# An antibody Fv against Caldicellulosiruptor ArsR

The starting design is an antibody Fv that sits across helices, a loop and neighboring strands of the regulatory protein ArsR from Caldicellulosiruptor.

Target sequence: MTRLNEILYALSDTTRLRILNILAHREQNVSSLVHLIQESQPKVSRHLAYLKNVGLIEARNHAQKRIYSIKEDVFEKYPFLKALIQDLAKVDIFANDLRLLSSLS

Starting design: VH: QVQLVQSGAEVKKPGSSVKVSCKASGYTFRYSHVSWVRQAPGQGLEYLGIINPLIYSTNYNEKFKGRVTITADKSTSTAYMELSSLRSEDTAVYYCARINLGIDDKDYNLYVWGQGTMVTVSS VL: DVVMTQSPLSLPVTLGQPASISCRSSQSLLYSNGKSNVYWFQQRPGQSPRRLIYETSKLDSGVPDRFSGSGSGTDFTLKISRVEAEDVGVYYCMQFDILSSTFGQGTKLEIK

In silico complex, binder last:
Amino acid sequence: MTRLNEILYALSDTTRLRILNILAHREQNVSSLVHLIQESQPKVSRHLAYLKNVGLIEARNHAQKRIYSIKEDVFEKYPFLKALIQDLAKVDIFANDLRLLSSLS
Amino acid sequence: QVQLVQSGAEVKKPGSSVKVSCKASGYTFRYSHVSWVRQAPGQGLEYLGIINPLIYSTNYNEKFKGRVTITADKSTSTAYMELSSLRSEDTAVYYCARINLGIDDKDYNLYVWGQGTMVTVSS
Amino acid sequence: DVVMTQSPLSLPVTLGQPASISCRSSQSLLYSNGKSNVYWFQQRPGQSPRRLIYETSKLDSGVPDRFSGSGSGTDFTLKISRVEAEDVGVYYCMQFDILSSTFGQGTKLEIK
């Protein structure tokens, strides 16, 4: 499977699209993503591992929490992802996720 | 220290356009969302729109949609606001403001304003 | 769009007395975490605004503890426990949203 095919397959799941859209606007830890997405923590963690293994997101430790963010060069490498995420903001489920990012905790 | 430095005052004729710049220093640009706000003389604050500098996505106040364009240049850490089809009612001080949502950055969650740019629209 | 409505629009206060400013949103700002994200700004004459309060009730760095914020859902309040001469200016509430933000009309605080 080519790298592009791996990325496209990763994008074929709604939960992974929600995670990517959220992380394109604000970094998150797992517990914050669980609260935003309303899925179980094991399921969210599996999706995060998948997105990380495909090279779309990265993780680091900060203040005893694991912080996830969009991998630094991903939008330069794959410009179509910018267009995709811009269009997600026009779709209700994804727009609602972004509205909820206004709260930090 | 985090600073937002805006371009200088402008005098414009009705029907023309203005482009105001907002250069950021002392912080990372990656998760720094930049908004634009204006204040007509003696009036309150009015929100124009916001840009996400990571993906260059924008959202505008509906009142200004079609006349306002917000852009960013990652390489110069600069955001821009352009307002077209200027009218006398657009005379105002234009501010950029920014919040950093990059956790672990030295200026996380600070909300910082530029010094403002006076735009005067007169015949 | 969310409309933020402040009252009063003009607030004369005697030095040392408390002040209270109300802000009401046209829609509930209650998020799934049980919180709302309302900012309060102070604008002194001739200056850019500065943020005093974020997340409805949290003080920004360097803001005196005589300032406090409260509220939830649609009703929000900024309080000054004892007004000082340096508190003169215009106060704005704002609902913060990563897609858009909305300001109240402003409340001009004056010393009587």

H: and L: mark the binder's heavy and light chains, each numbered sequentially; unprefixed residues belong to the target. The heavy chain surrounds Leu23 to Glu27, with CDR-H2 reaching Phe75 and Ile85 and CDR-H3 reaching Arg60, His62 and Ile67. The light chain covers Leu98 to Ser103, near the target's C-terminus. All structures and changes in binding are computed, not measured.

## L:Tyr31Leu + L:Ile98Leu

With these replacements, the binder is expected to bind about as tightly as the starting design. In CDR-L1, L:Leu31 keeps the tyrosine's contact with Arg99 but loses Leu100 and Ser103. In CDR-L3, L:Leu98 only grazes the target, giving up His25, Leu101 and a backbone hydrogen bond to Ser102. A new salt bridge from L:Asp97 to Arg99 may compensate. The starting design remains the parent.

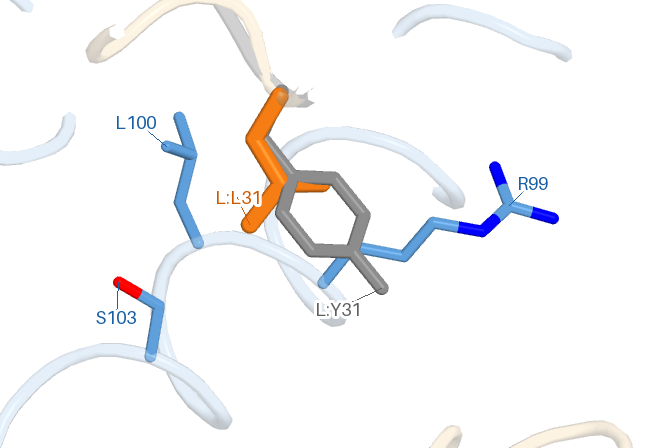
L:Tyr31Leu near Arg99, Leu100 and Ser103, with the old binder laid onto the new pose, the old side chain gray, the new one orange and target residues blue. Dashes in these pictures mark polar contacts in a single prediction; only those that persist from model to model count as bonds in the text.

## L:Asn33Gln + L:Ile98Pro

For the binder carrying this pair, predicted association is strongly disfavored relative to the parent. L:Gln33 trades a hydrogen bond with Ser103 for one to the His35 backbone. L:Pro98 loses the backbone bond to Ser102, and the pose shifts. Proline lacks an amide hydrogen and constrains the loop, which may contribute.

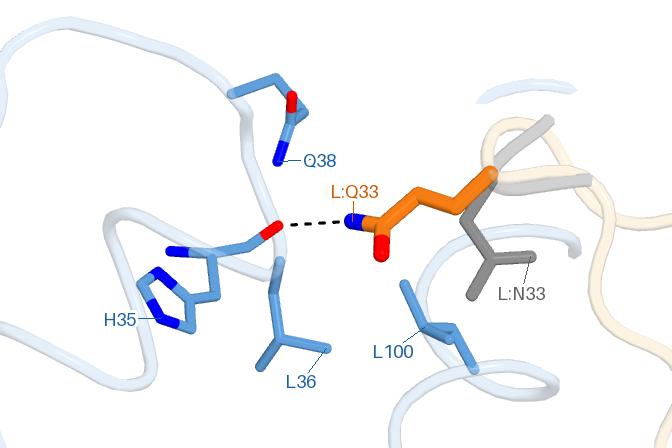
L:Asn33Gln near His35, Gln38 and Leu100, with the old binder laid onto the new pose.

## H:Tyr31Gly + L:Ile98Leu

This variant is a predicted improvement and becomes the parent. In CDR-H1, H:Tyr31 hydrogen-bonds to the Leu23 and Ile70 backbones, whereas glycine makes no lasting contact. Removing the ring may let its neighbors resettle: H:Arg30 gains a salt bridge with Glu27, although it also approaches the like-charged Arg60. L:Leu98 here keeps the backbone bond to Ser102. Neither replacement is tested alone.

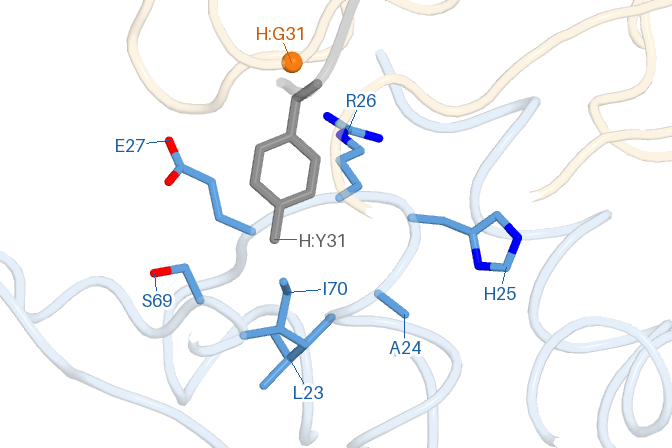
H:Tyr31Gly beside Leu23 to Glu27, Ser69 and Ile70.

## H:Leu54Phe + L:Tyr31Leu

All told, this variant is modelled to bind more weakly, and the parent stays. H:Leu54 in CDR-H2 brushes Leu23 to Arg26, Ile70 and Glu72, while phenylalanine skims only Ala24. Neighboring H:Ile55 loses Ile85, suggesting that the ring fits poorly. L:Leu31 exchanges Ser103 for Leu100.

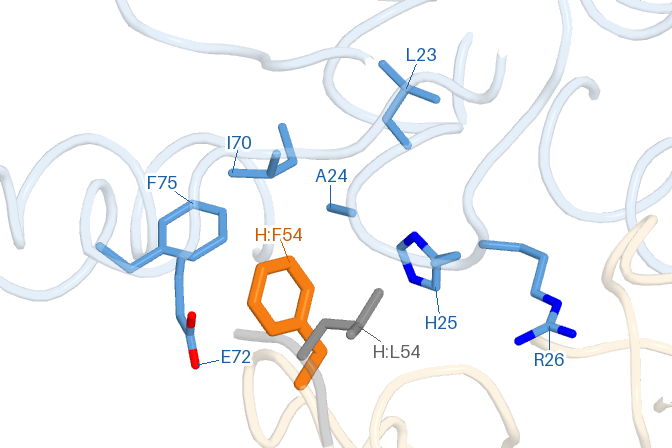
H:Leu54Phe near Ala24, His25, Glu72 and Phe75.

## H:His33Tyr + H:Leu101Met

The computed outcome for target engagement is an improvement, and both replacements are carried forward. H:Tyr33 hydrogen-bonds to the His25 backbone just as histidine does. In CDR-H3, H:Met101 keeps leucine's backbone bond and packing with Arg26. These essentially unchanged contacts do not explain the gain.

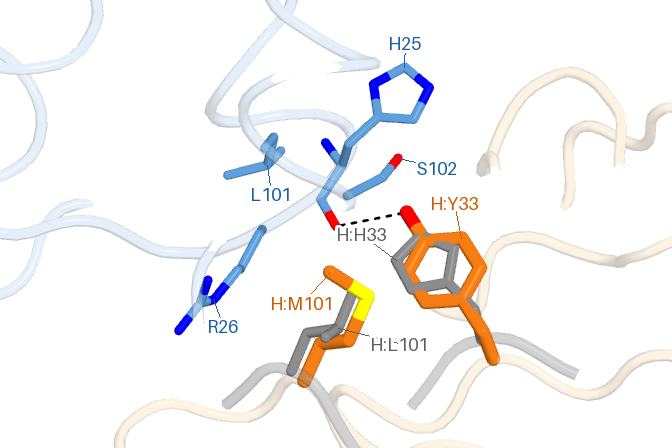
H:Leu101Met and H:His33Tyr with His25, Arg26, Leu101 and Ser102.

## H:Gly102Ser + H:Asp104Ser + L:Tyr31Leu

This combination is predicted to be favorable for binding and becomes the parent. H:Ser102 hydrogen-bonds to Glu27, where glycine has no stable contact. H:Asp104 in the outgoing parent merely rests against His62; serine keeps that contact and adds hydrogen bonds with Glu27, Arg60 and His62. Small hydroxyls, able to donate and accept, plausibly suit this patch of mixed charge. L:Leu31 again exchanges Ser103 for Leu100, and its share of the gain is unknown.

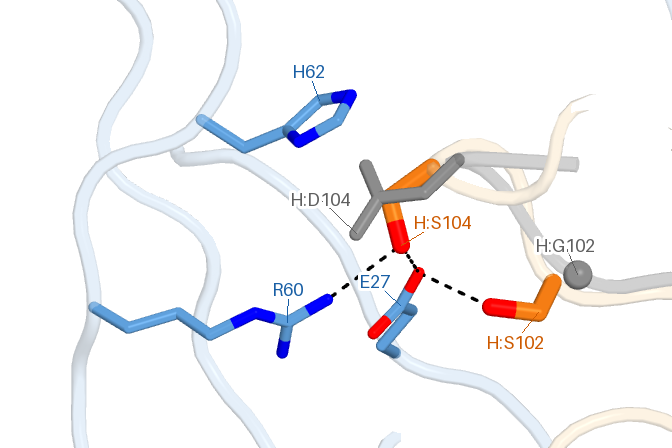
H:Asp104Ser and H:Gly102Ser with Glu27, Arg60 and His62.

## H:Ile55Tyr + L:Phe96Gln

With this pair, the binder is expected to bind less tightly than the parent. H:Tyr55 keeps isoleucine's contacts with Ala24, Phe75 and Ile85 and adds Lys82. However, H:Tyr56 loses its backbone bond to Lys82, and H:Arg30 its salt bridge to Glu27. L:Gln96 hardly reaches Ser102, which phenylalanine lies against. Either the added bulk or the lost ring could be responsible.

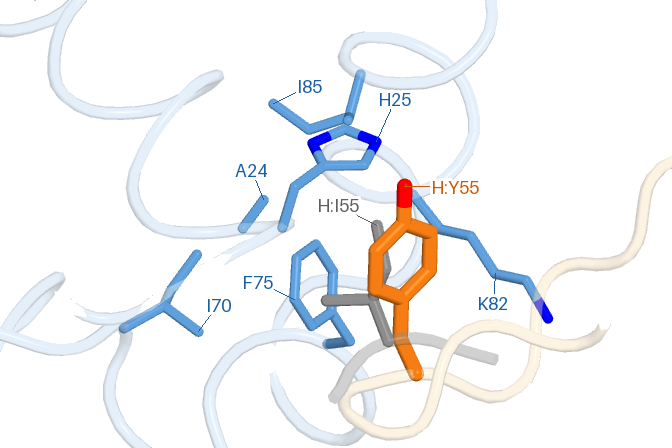
H:Ile55Tyr among Ala24, Phe75, Lys82 and Ile85.

## L:Leu31Val + L:Tyr39Gly

For this variant, predicted association is on par with the parent, which is retained. Valine covers Arg99 and Leu100 as leucine does, and glycine gives up only a glancing contact with Leu104. Both positions appear to tolerate smaller side chains.

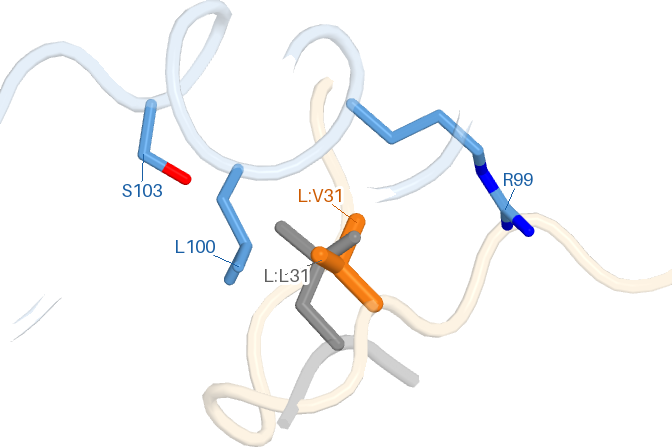
L:Leu31Val near Arg99, Leu100 and Ser103.

## L:Asn33Gly + L:Asn37Asp + L:Phe96Tyr

Together these replacements are a predicted setback. L:Asp37 loses asparagine's hydrogen bond to the Ser102 backbone, perhaps because a carboxylate cannot donate to a carbonyl. L:Gly33 and L:Tyr96 retain only faint contact with Leu100 and Ser102, respectively, so the loosening is spread over all three positions.

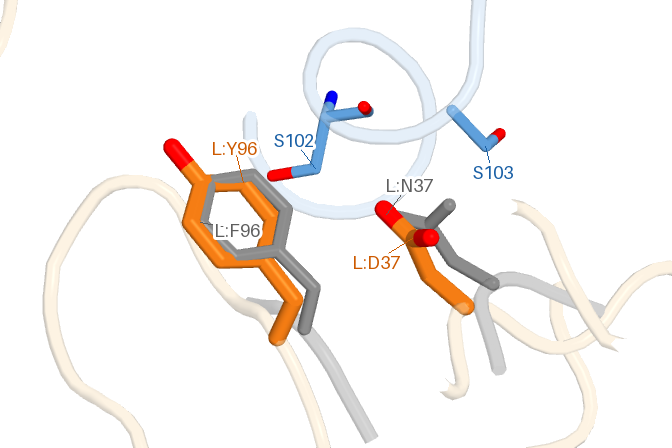
L:Asn37Asp and L:Phe96Tyr with Ser102 and Ser103.

## H:Asn52Gln + L:Glu55Leu

Overall, this variant is computed to bind more weakly. In CDR-L2, L:Leu55 still touches Ser103 but cannot make glutamate's hydrogen bond. H:Gln52 preserves the bond to the Ala24 backbone, though its extra length may disturb CDR-H2: H:Leu54 leaves His25, and H:Tyr56 loses its bond to Lys82.

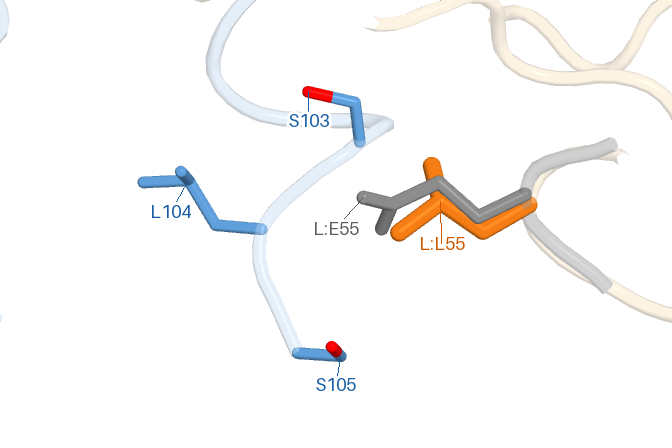
L:Glu55Leu beside Ser103, Leu104 and Ser105.

## H:Asn52Glu + H:Met101Gln + H:Ile103Tyr

The predicted outcome for engagement is a large loss. H:Glu52 bonds to His25 instead of the Ala24 backbone. H:Gln101 holds Arg26 but loses Ser102 and Leu104, which methionine reaches in the current parent. H:Tyr103 keeps Glu27 and Ile67 and adds Gln28 and Asn29, yet this wider reach does not rescue the combination.

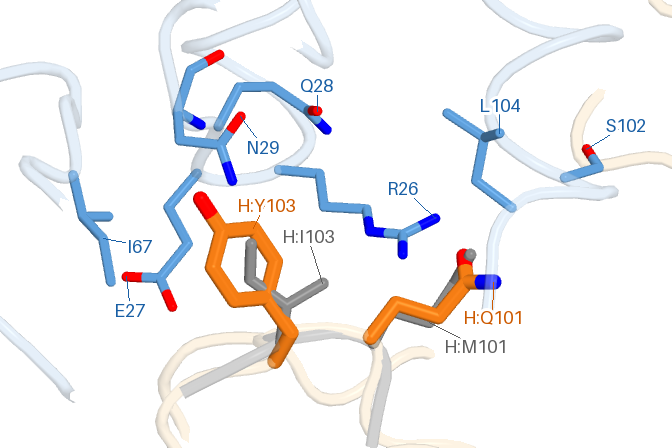
H:Ile103Tyr and H:Met101Gln with Arg26 to Asn29, Ile67, Ser102 and Leu104.

## L:Asn33Ile + L:Leu98Thr

This pair is modelled as strongly unfavorable for binding. L:Ile33 keeps Leu100 and adds His35. L:Thr98 retains the backbone bond to Ser102 and replaces leucine's packing with a side-chain hydrogen bond. H:Tyr56 loses its bond to Lys82, but these modest changes hardly account for so large a drop.

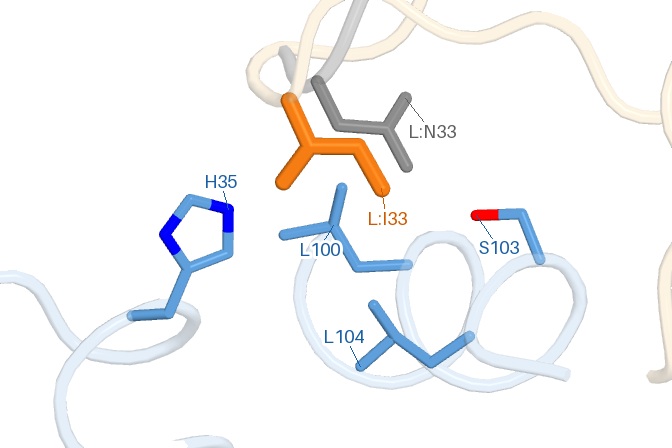
L:Asn33Ile near His35, Leu100, Ser103 and Leu104.

## H:Arg30Gln + L:Tyr39Trp

With these replacements, the binder is expected to bind far less tightly. H:Gln30 gives up the Glu27 salt bridge and hydrogen-bonds to Glu72, while L:Trp39 loses tyrosine's light touch on Leu104. Losing the bridge may outweigh any relief of repulsion from Arg60, or the bulky indole may disturb nearby loops.

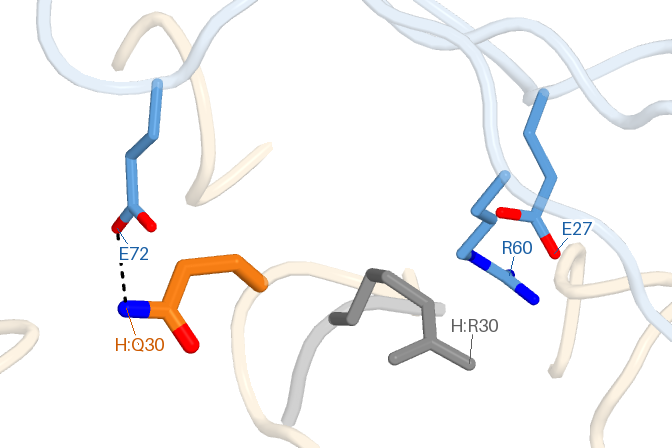
H:Arg30Gln with Glu27, Arg60 and Glu72.

## H:Asn52Leu + H:Met101Leu

For the binder carrying both leucines, computed association is disfavored relative to the parent. H:Leu52 leans on His25 but has no polar group for the Ala24 backbone. H:Leu101 keeps Arg26 and loses Ser102 and Leu104, suggesting that the longer, unbranched methionine spans this gap better.

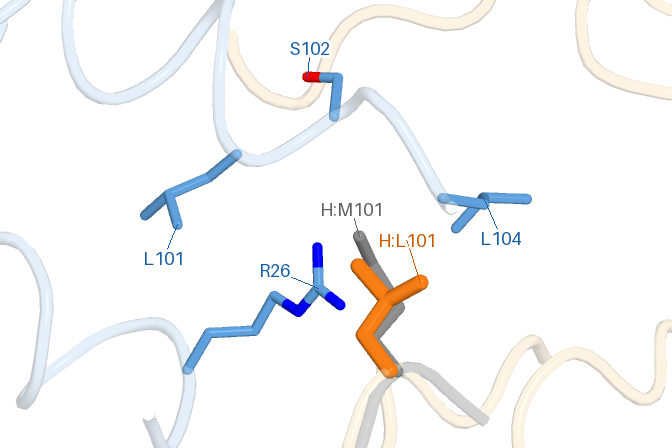
H:Met101Leu among Arg26, Leu101, Ser102 and Leu104.

## H:Ile55Val + H:Met101Leu + H:Ser104Asp

The prediction for this variant is a setback, and the parent stays. H:Val55 loses Ala24, and H:Leu101 again loses Ser102 and Leu104. H:Asp104 forms a salt bridge with Arg60 but puts negative charge beside Glu27, which loses its hydrogen bonds to this position and to H:Ser102. That repulsion may cancel the benefit of the bridge.

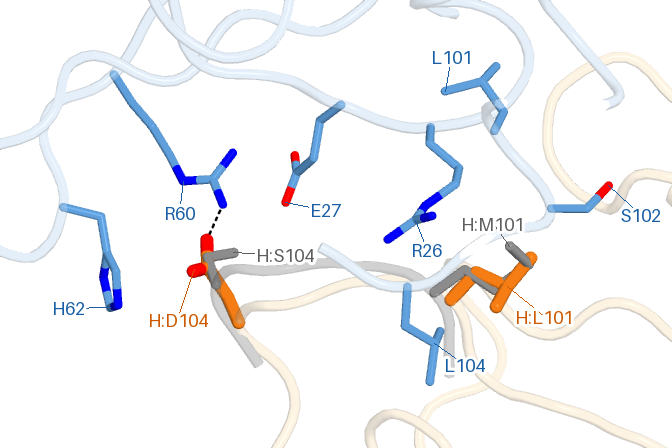
H:Ser104Asp and H:Met101Leu with Arg26, Glu27, Arg60, His62, Ser102 and Leu104.

## The best design and what the target favors

The best design carries H:Tyr31Gly + H:His33Tyr + H:Leu101Met + H:Gly102Ser + H:Asp104Ser + L:Tyr31Leu + L:Ile98Leu. It is predicted to bind far better than the starting design, with a confidently modelled interface.

Final sequence: VH: QVQLVQSGAEVKKPGSSVKVSCKASGYTFRGSYVSWVRQAPGQGLEYLGIINPLIYSTNYNEKFKGRVTITADKSTSTAYMELSSLRSEDTAVYYCARINMSISDKDYNLYVWGQGTMVTVSS VL: DVVMTQSPLSLPVTLGQPASISCRSSQSLLLSNGKSNVYWFQQRPGQSPRRLIYETSKLDSGVPDRFSGSGSGTDFTLKISRVEAEDVGVYYCMQFDLLSSTFGQGTKLEIK

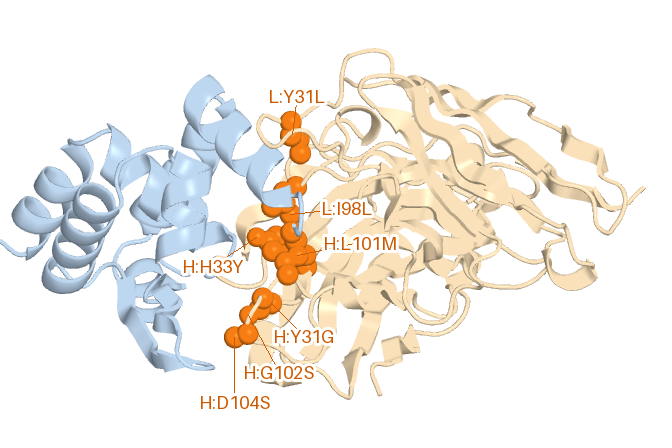
The whole final complex, with the target pale blue, the binder pale orange and side chains that differ from the start as orange spheres.

Every variant combines replacements, so preferences at single positions are inferences. Around Glu27, Arg60 and His62, the predictions favor small hydroxyls at H:102 and H:104, with arginine at H:30 to pair with Glu27. Along Ala24 to Arg26, they favor hydrogen bonds to the target backbone from H:Asn52 and H:Tyr33, and a flexible H:Met101 that also reaches the C-terminal tail. The hydrophobic patch of Ala24, Phe75 and Ile85 appears suited to isoleucine at H:55, beside an intact backbone bond from H:Tyr56 to Lys82.

At Ser102 and Ser103, the predictions favor hydrogen bonds from L:Asn37 and L:Glu55, supported by nonpolar packing from L:Phe96 and L:Leu98. Large rings seem dispensable at H:31, L:31 and L:39. The predictions disfavor variants that put aromatic bulk at H:54 or H:55, replace H:Asn52 or L:Asn33, place proline or threonine at L:98, or bring a carboxylate next to Glu27.